Fitting a nanobody to a bacterial SCP domain

A proline sits in a loop of our target, a bacterial SCP domain-containing protein, offering its rigid, nonpolar ring to an approaching nanobody. Around it lie leucines, an alanine and positively charged arginines. Every structure and effect on binding described here comes from a computer prediction, with nothing measured.

The target sequence: MQSEWANRKLAPVFDEAIRQTINSLTVQPGSDEKINLTFKINNATAKPNYETEMLQMINTERQKRGLKPLVADPEMLQVARNHSQDMFAKGYFAHDDLEGKDPFDRMRAANIHFETAGENLALAQTVEIAHVNLMNSPGHRANILNPSFGRVGIGILDGGFYGLMISQEFRN

The starting nanobody: QVQLQESGGGLVQAGGSLRLSCAASGNISGIFYMGWYRQAPGKEREFVAAIERSGRTNYADSVKGRFTISRDNAKNTVYLQMNSLKPEDTAVYYCASIDEDYWGQGTQVTVSS

Residues are numbered sequentially along each chain, without an antibody numbering scheme. The proline is target Pro147, and binder Tyr33 in CDR1 rests against it, along with Ala50 and Asn58 in CDR2. The binder's CDR3 meets target Arg141, while its framework residues Tyr37 and Phe47 lie against target Arg65 and Leu67, respectively. Each mutant is made from the best design so far and compared with it.

If the binder takes on Phe32 to Tyr, Tyr33 to Leu and Ile98 to Leu, its engagement with the target is predicted to be badly impaired. Tyr33 normally lies across target Ala142, Asn146 and Pro147, hydrogen bonding to Asn146 and the Ala142 backbone. Leucine has neither the ring nor the hydroxyl, which may matter, but the mutant cannot be placed reliably on the target and any of the changes could contribute.

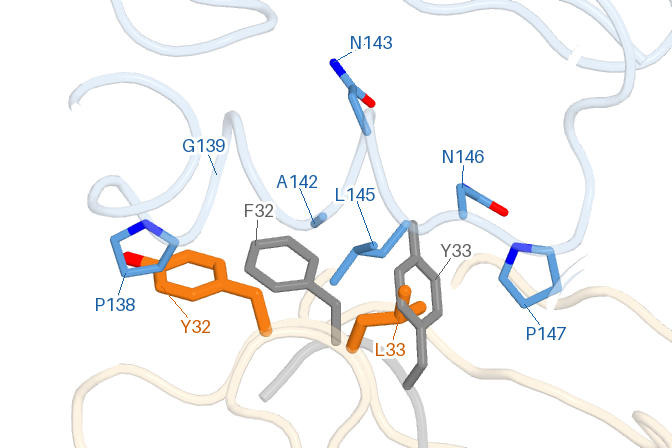
Tyr33 to Leu and Phe32 to Tyr, with old side chains gray, new ones orange, and target residues including Pro138, Ala142 and Asn146 blue. Dashes in these pictures mark polar contacts in a single prediction; the text follows the consensus of the predictions, so the two can differ.

Carrying Phe32 to Val, Tyr33 to Val, Glu52 to Asn and Asp99 to Trp, the modelled complex appears far less stable than the starting one. No convincing arrangement emerges. Valines would cover less of the target between Pro138 and Pro147 than the aromatic rings do, and tryptophan adds bulk where the binder's backbone hydrogen bonds to target Arg141.

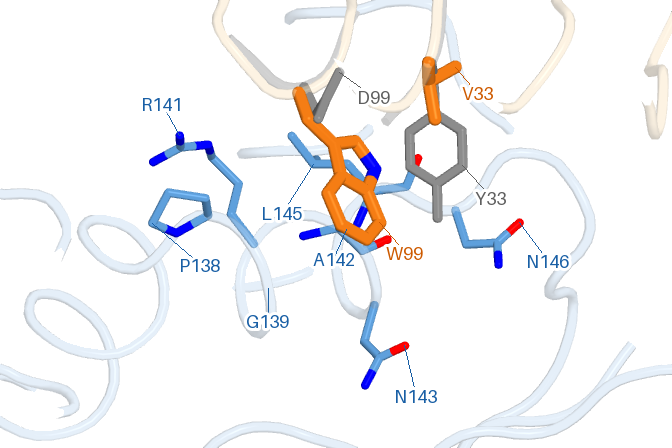
Asp99 to Trp and Tyr33 to Val, near target Arg141, Ala142 and Asn146.

A binder with Asp101 to Gln alone is a much weaker predicted hit than the starting design. Asp101 only grazes target Arg65, so its contacts do not explain why the mutant has no dependable fit. One possibility is that its negative charge matters near the target's arginines even without a close pairing.

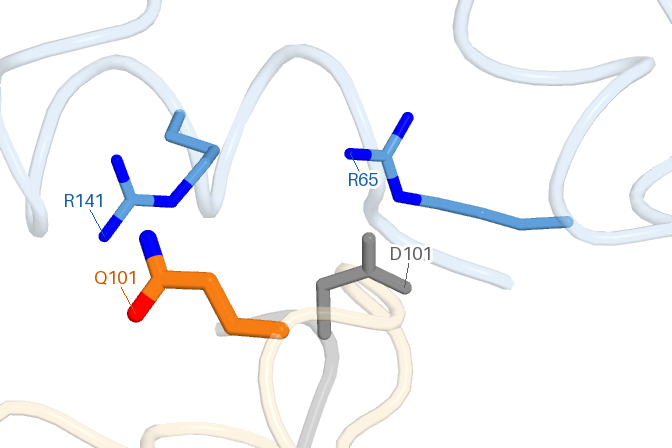
Asp101 to Gln, beside target Arg65 and Arg141.

If the binder takes on Phe32 to Ala, its engagement is expected to be enhanced. The phenylalanine lies on target Pro138, Gly139 and Ala142, whereas alanine just brushes Ala142. Elsewhere, binder Tyr33 gains contact with target Leu145, and binder Arg56 forms a salt bridge with target Glu115. Removing the ring may let the rest of the binder settle more comfortably. Ala32 is carried forward.

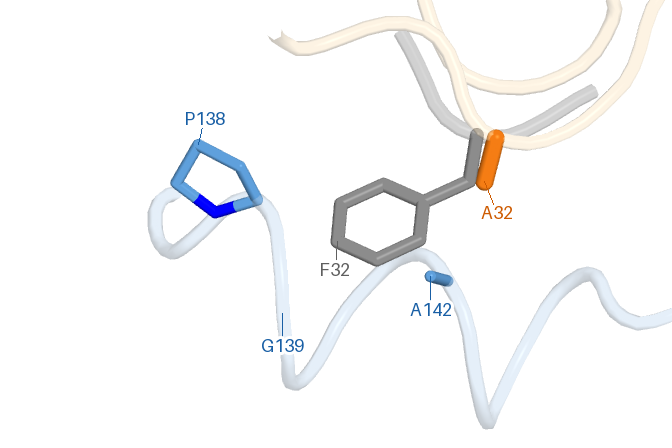
Phe32 to Ala, facing target Pro138, Gly139 and Ala142.

With Glu52 to Gln, Asn58 to Leu and Asp99 to Met, the computed complex appears far less stable than the best design so far. In that design, binder Glu52 and Asn58 both hydrogen bond to target Ser148. Leucine's side chain cannot do this, and the other changes remove negative charge. Either loss might explain why the mutant finds no clear position.

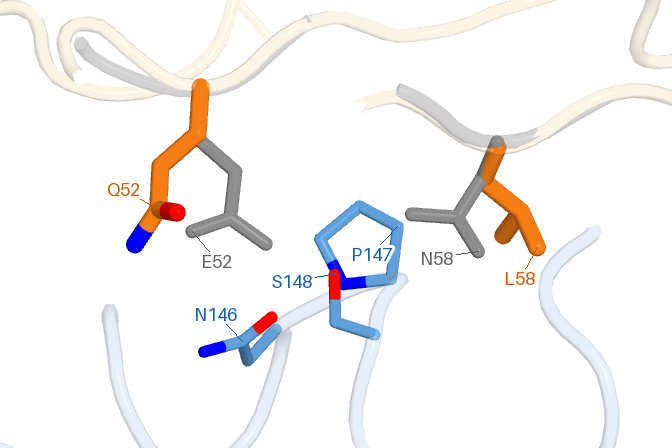
Glu52 to Gln and Asn58 to Leu, by target Asn146, Pro147 and Ser148.

A binder with Asn58 to Thr is predicted to be a comparable hit to the best design so far. Threonine, also small and polar, keeps the contact with target Pro147 and the hydrogen bond to Ser148. The bridge from binder Arg56 to target Glu115 disappears, suggesting that it is dispensable. Asn58 stays in place.

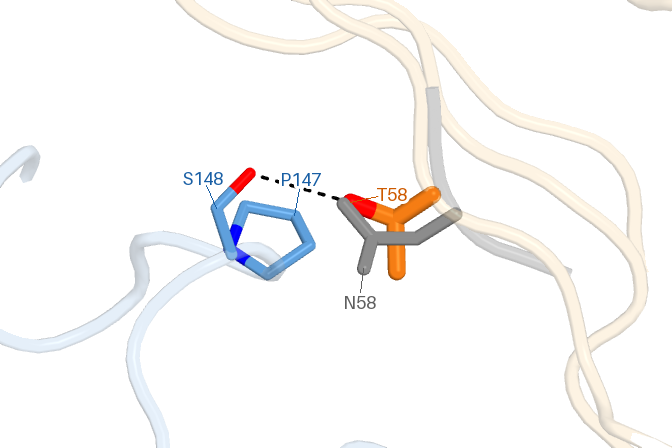
Asn58 to Thr, next to target Pro147 and Ser148.

If the binder takes on Ala32 to Gly, Tyr33 to Leu, Arg56 to Gly and Glu100 to Pro, its predicted engagement is severely impaired. The changes remove the ring lying against target Ala142 and Pro147, plus the side chains that pair with target Glu115 and Arg141. Glycine and proline may also reshape the loops, but without a trustworthy complex this remains a guess.

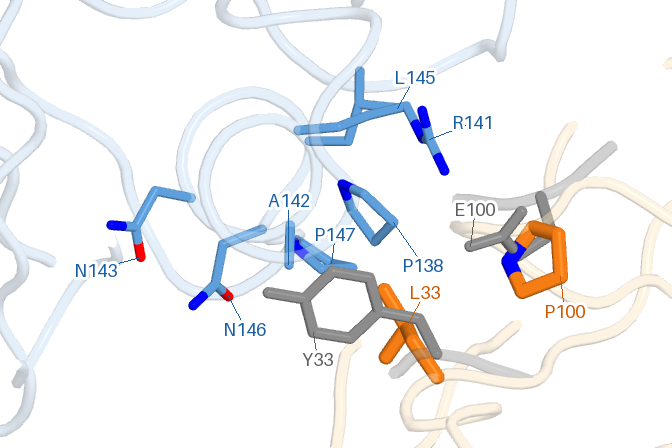
Tyr33 to Leu and Glu100 to Pro, with target Arg141, Ala142 and Pro147.

Carrying Ala50 to Tyr, Glu52 to Arg, Glu100 to Asp and Asp101 to Arg, the modelled complex appears much less stable than the best design so far. Its geometry is uncertain, but the old contacts offer clues. Ala50 sits against target Pro147, where tyrosine may not fit. Asp101 by now forms a salt bridge with target Arg65, which should repel an arginine.

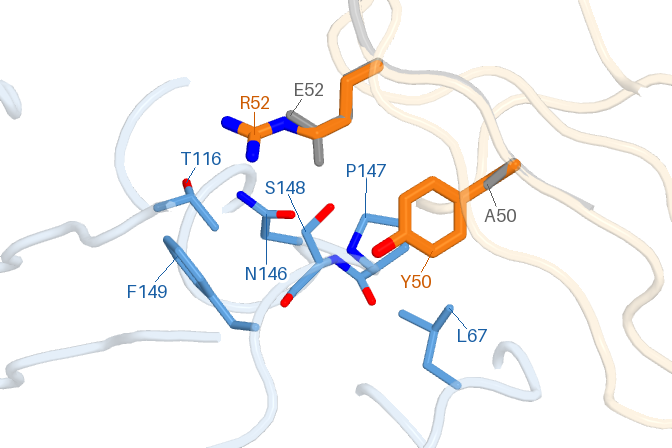
Glu52 to Arg and Ala50 to Tyr, among target Leu67, Thr116, Pro147 and Ser148.

A binder with Ala32 to Trp, Arg56 to Pro, Ile98 to Val and Asp99 to Tyr is a far weaker predicted hit. It has no well-defined place on the target. Tryptophan restores bulk where trimming helped, proline gives up the bridge to target Glu115, and tyrosine replaces an acid beside target Arg141. Their individual costs cannot be separated.

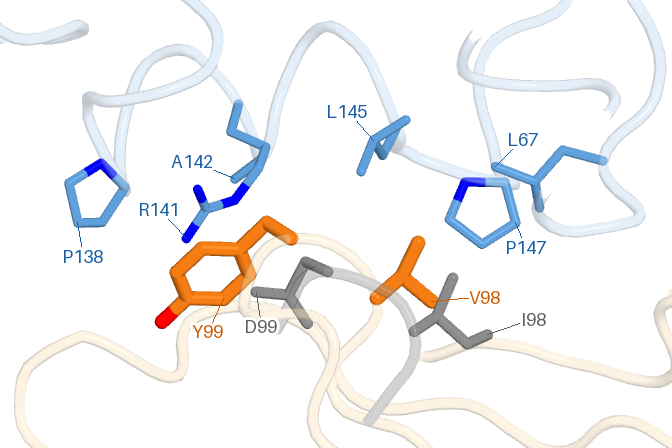
Asp99 to Tyr and Ile98 to Val, near target Leu67, Arg141 and Leu145.

If the binder takes on Glu52 to Asn, Arg56 to Leu and Asn58 to Gln, its engagement is expected to fall sharply. The original residues link CDR2 to target Ser148, Glu115 and Pro147. The new amides can still hydrogen bond, but their different lengths may put them out of register. The mutant's placement is too doubtful to tell.

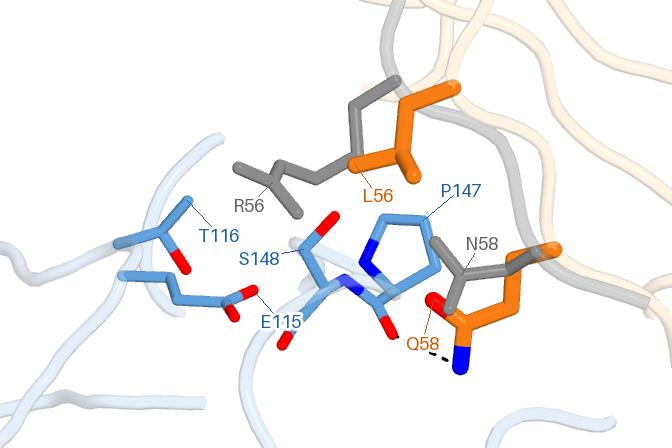
Asn58 to Gln and Arg56 to Leu, alongside target Glu115, Thr116, Pro147 and Ser148.

Carrying only Tyr33 to Asp, the computed complex appears far less stable than the best design so far. Tyrosine spreads over target Ala142, Leu145, Asn146 and Pro147, and with aspartate no credible fit remains. This isolates position 33: a short, charged side chain that prefers water seems a poor cover for a largely nonpolar patch.

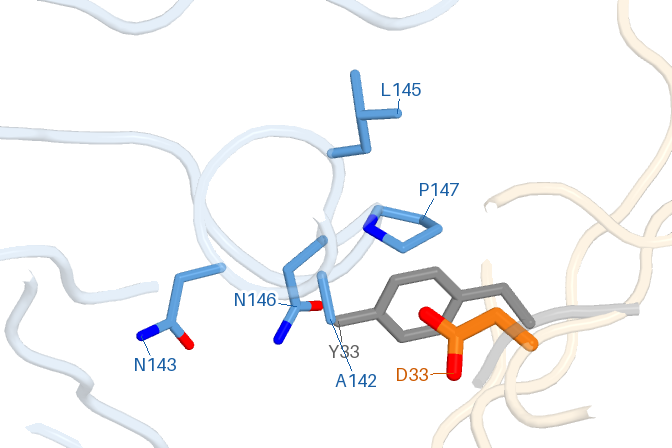
Tyr33 to Asp, opposite target Ala142, Leu145, Asn146 and Pro147.

A binder with Tyr33 to Asp, Glu52 to Ser, Arg56 to Phe and Asp101 to Glu is a weaker predicted hit than the best design so far. It sits differently on the target. Asp33 now forms salt bridges with target Arg65 and Arg141, Glu101 pairs with target Lys64, and Ser52 and Phe56 make no lasting contact. The new charge pairs apparently fail to make up for the original interface.

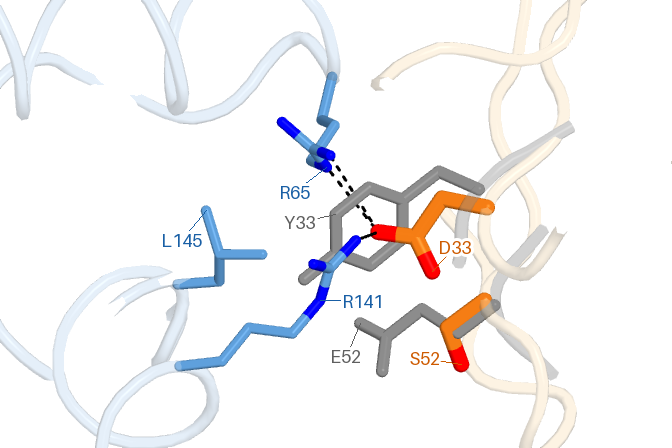
Tyr33 to Asp and Glu52 to Ser, with target Arg65, Arg141 and Leu145.

If the binder takes on Gly30 to Asn, Tyr33 to Phe, Asn58 to Thr and Glu100 to Met, its engagement is predicted to be enhanced. Asn30 reaches target Pro138, where glycine had no steady contact. Phe33 loses tyrosine's hydrogen bonds but stays against target Ala142, Asn146 and Pro147, suggesting that the ring matters more than the hydroxyl. Thr58 preserves the hydrogen bond to target Ser148.

Met100 gives up the salt bridge to target Arg141, but binder Asp101 now pairs with that arginine as well as Arg65, and binder Ile98 settles against target Leu67. No single change can claim the gain, and all four are carried forward.

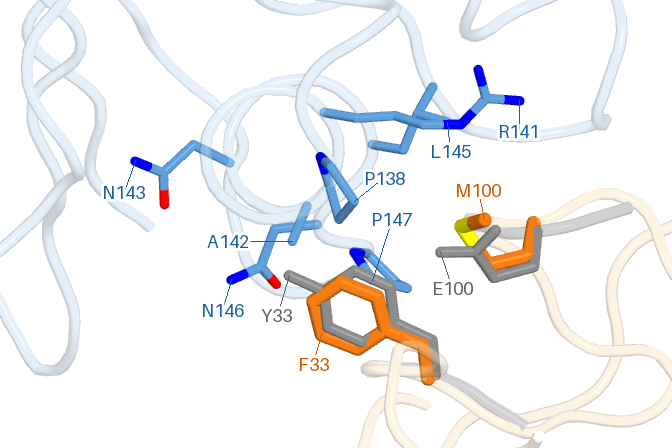
Tyr33 to Phe and Glu100 to Met, near target Arg141, Ala142, Asn146 and Pro147.

Carrying Arg56 to Tyr, Thr58 to Ala, Ile98 to Val and Asp101 to Asn, the modelled complex appears much less stable than the best design so far. Alanine lacks the hydroxyl that meets target Ser148, valine has less reach toward target Leu67, and asparagine cannot form salt bridges with the target's arginines. No reliable arrangement survives, echoing the earlier loss of charge at 101, though the blame may be shared.

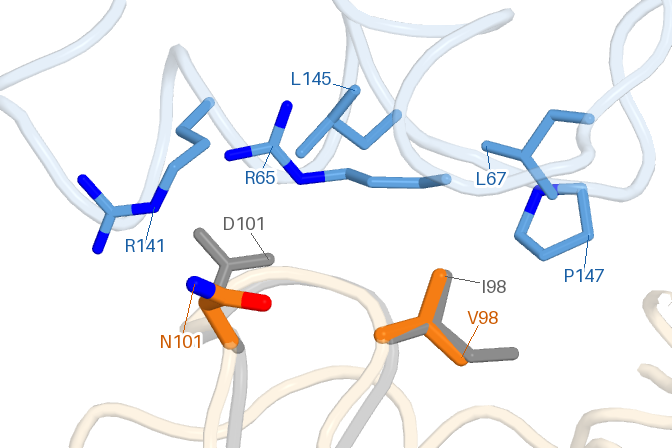
Ile98 to Val and Asp101 to Asn, beside target Arg65, Leu67 and Arg141.

A binder with Glu52 to Ser, Ser54 to Asp and Arg56 to Ile is a stronger predicted hit than the best design so far. Positions 52 and 54 have no persistent target contact in either design. Arg56 by now rests on target Thr116, and isoleucine does the same with a compact, nonpolar side chain. Binder Thr58 shifts its hydrogen bond to the backbone of target Ser148, and binder Asp99 gains contact with target Leu145. These small adjustments do not clearly explain the gain. All three changes are kept.

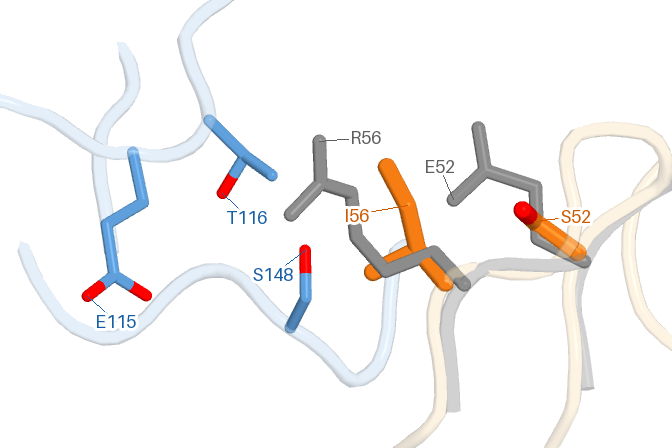
Arg56 to Ile and Glu52 to Ser, by target Glu115, Thr116 and Ser148.

If the binder takes on Thr58 to Leu, its engagement is expected to be greatly impaired. Threonine touches target Pro147 while hydrogen bonding to the Ser148 backbone, and the leucine mutant has no settled position. Leucine is bulkier and has no polar group, so crowding, the lost hydrogen bond or both could be responsible.

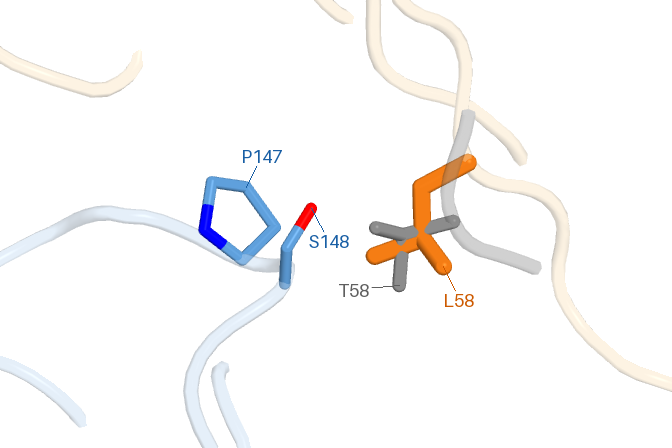
Thr58 to Leu, next to target Pro147 and Ser148.

The best design overall carries Gly30 to Asn, Phe32 to Ala, Tyr33 to Phe, Glu52 to Ser, Ser54 to Asp, Arg56 to Ile, Asn58 to Thr and Glu100 to Met. Its predicted binding is far better than that of the starting nanobody, and its interface is modelled with confidence.

The final sequence: QVQLQESGGGLVQAGGSLRLSCAASGNISNIAFMGWYRQAPGKEREFVAAISRDGITTYADSVKGRFTISRDNAKNTVYLQMNSLKPEDTAVYYCASIDMDYWGQGTQVTVSS

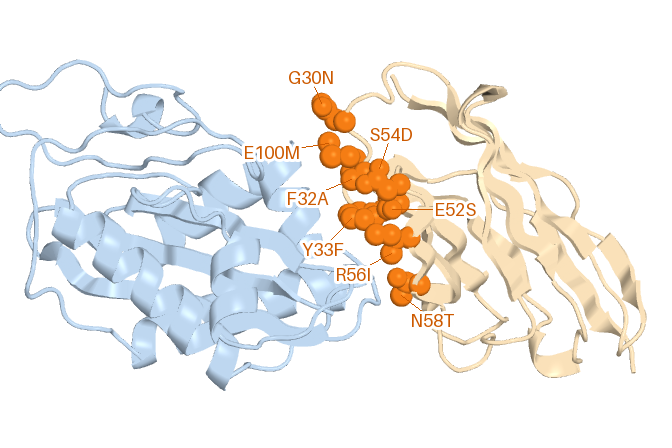
The whole final complex, with the target pale blue, the binder pale orange and side chains that differ from the start as orange spheres.

For this target, the predictions favor a binder that surrounds Pro147. That means an aromatic ring at binder position 33, where phenylalanine suffices, and a compact hydrogen bonding residue at 58, threonine or asparagine, to meet target Ser148. Binder Phe47, Ala50 and Ile98 complete the nonpolar cover over target Pro147 and Leu67. The predictions also favor aspartate at binder 101, paired with target Arg65 and Arg141, and a small alanine at binder 32.

Around that core, binder Asn30 and Ile56 touch target Pro138 and Thr116, while binder Tyr37, Asp61 and the Asp99 backbone make polar links to target Arg65, Lys68 and Arg141, respectively, though none is tested alone. The clearest things to avoid in the binder are aspartate in place of the ring at 33, leucine at 58 and a neutral amide at 101, with a smaller predicted cost for a bulky phenylalanine at 32.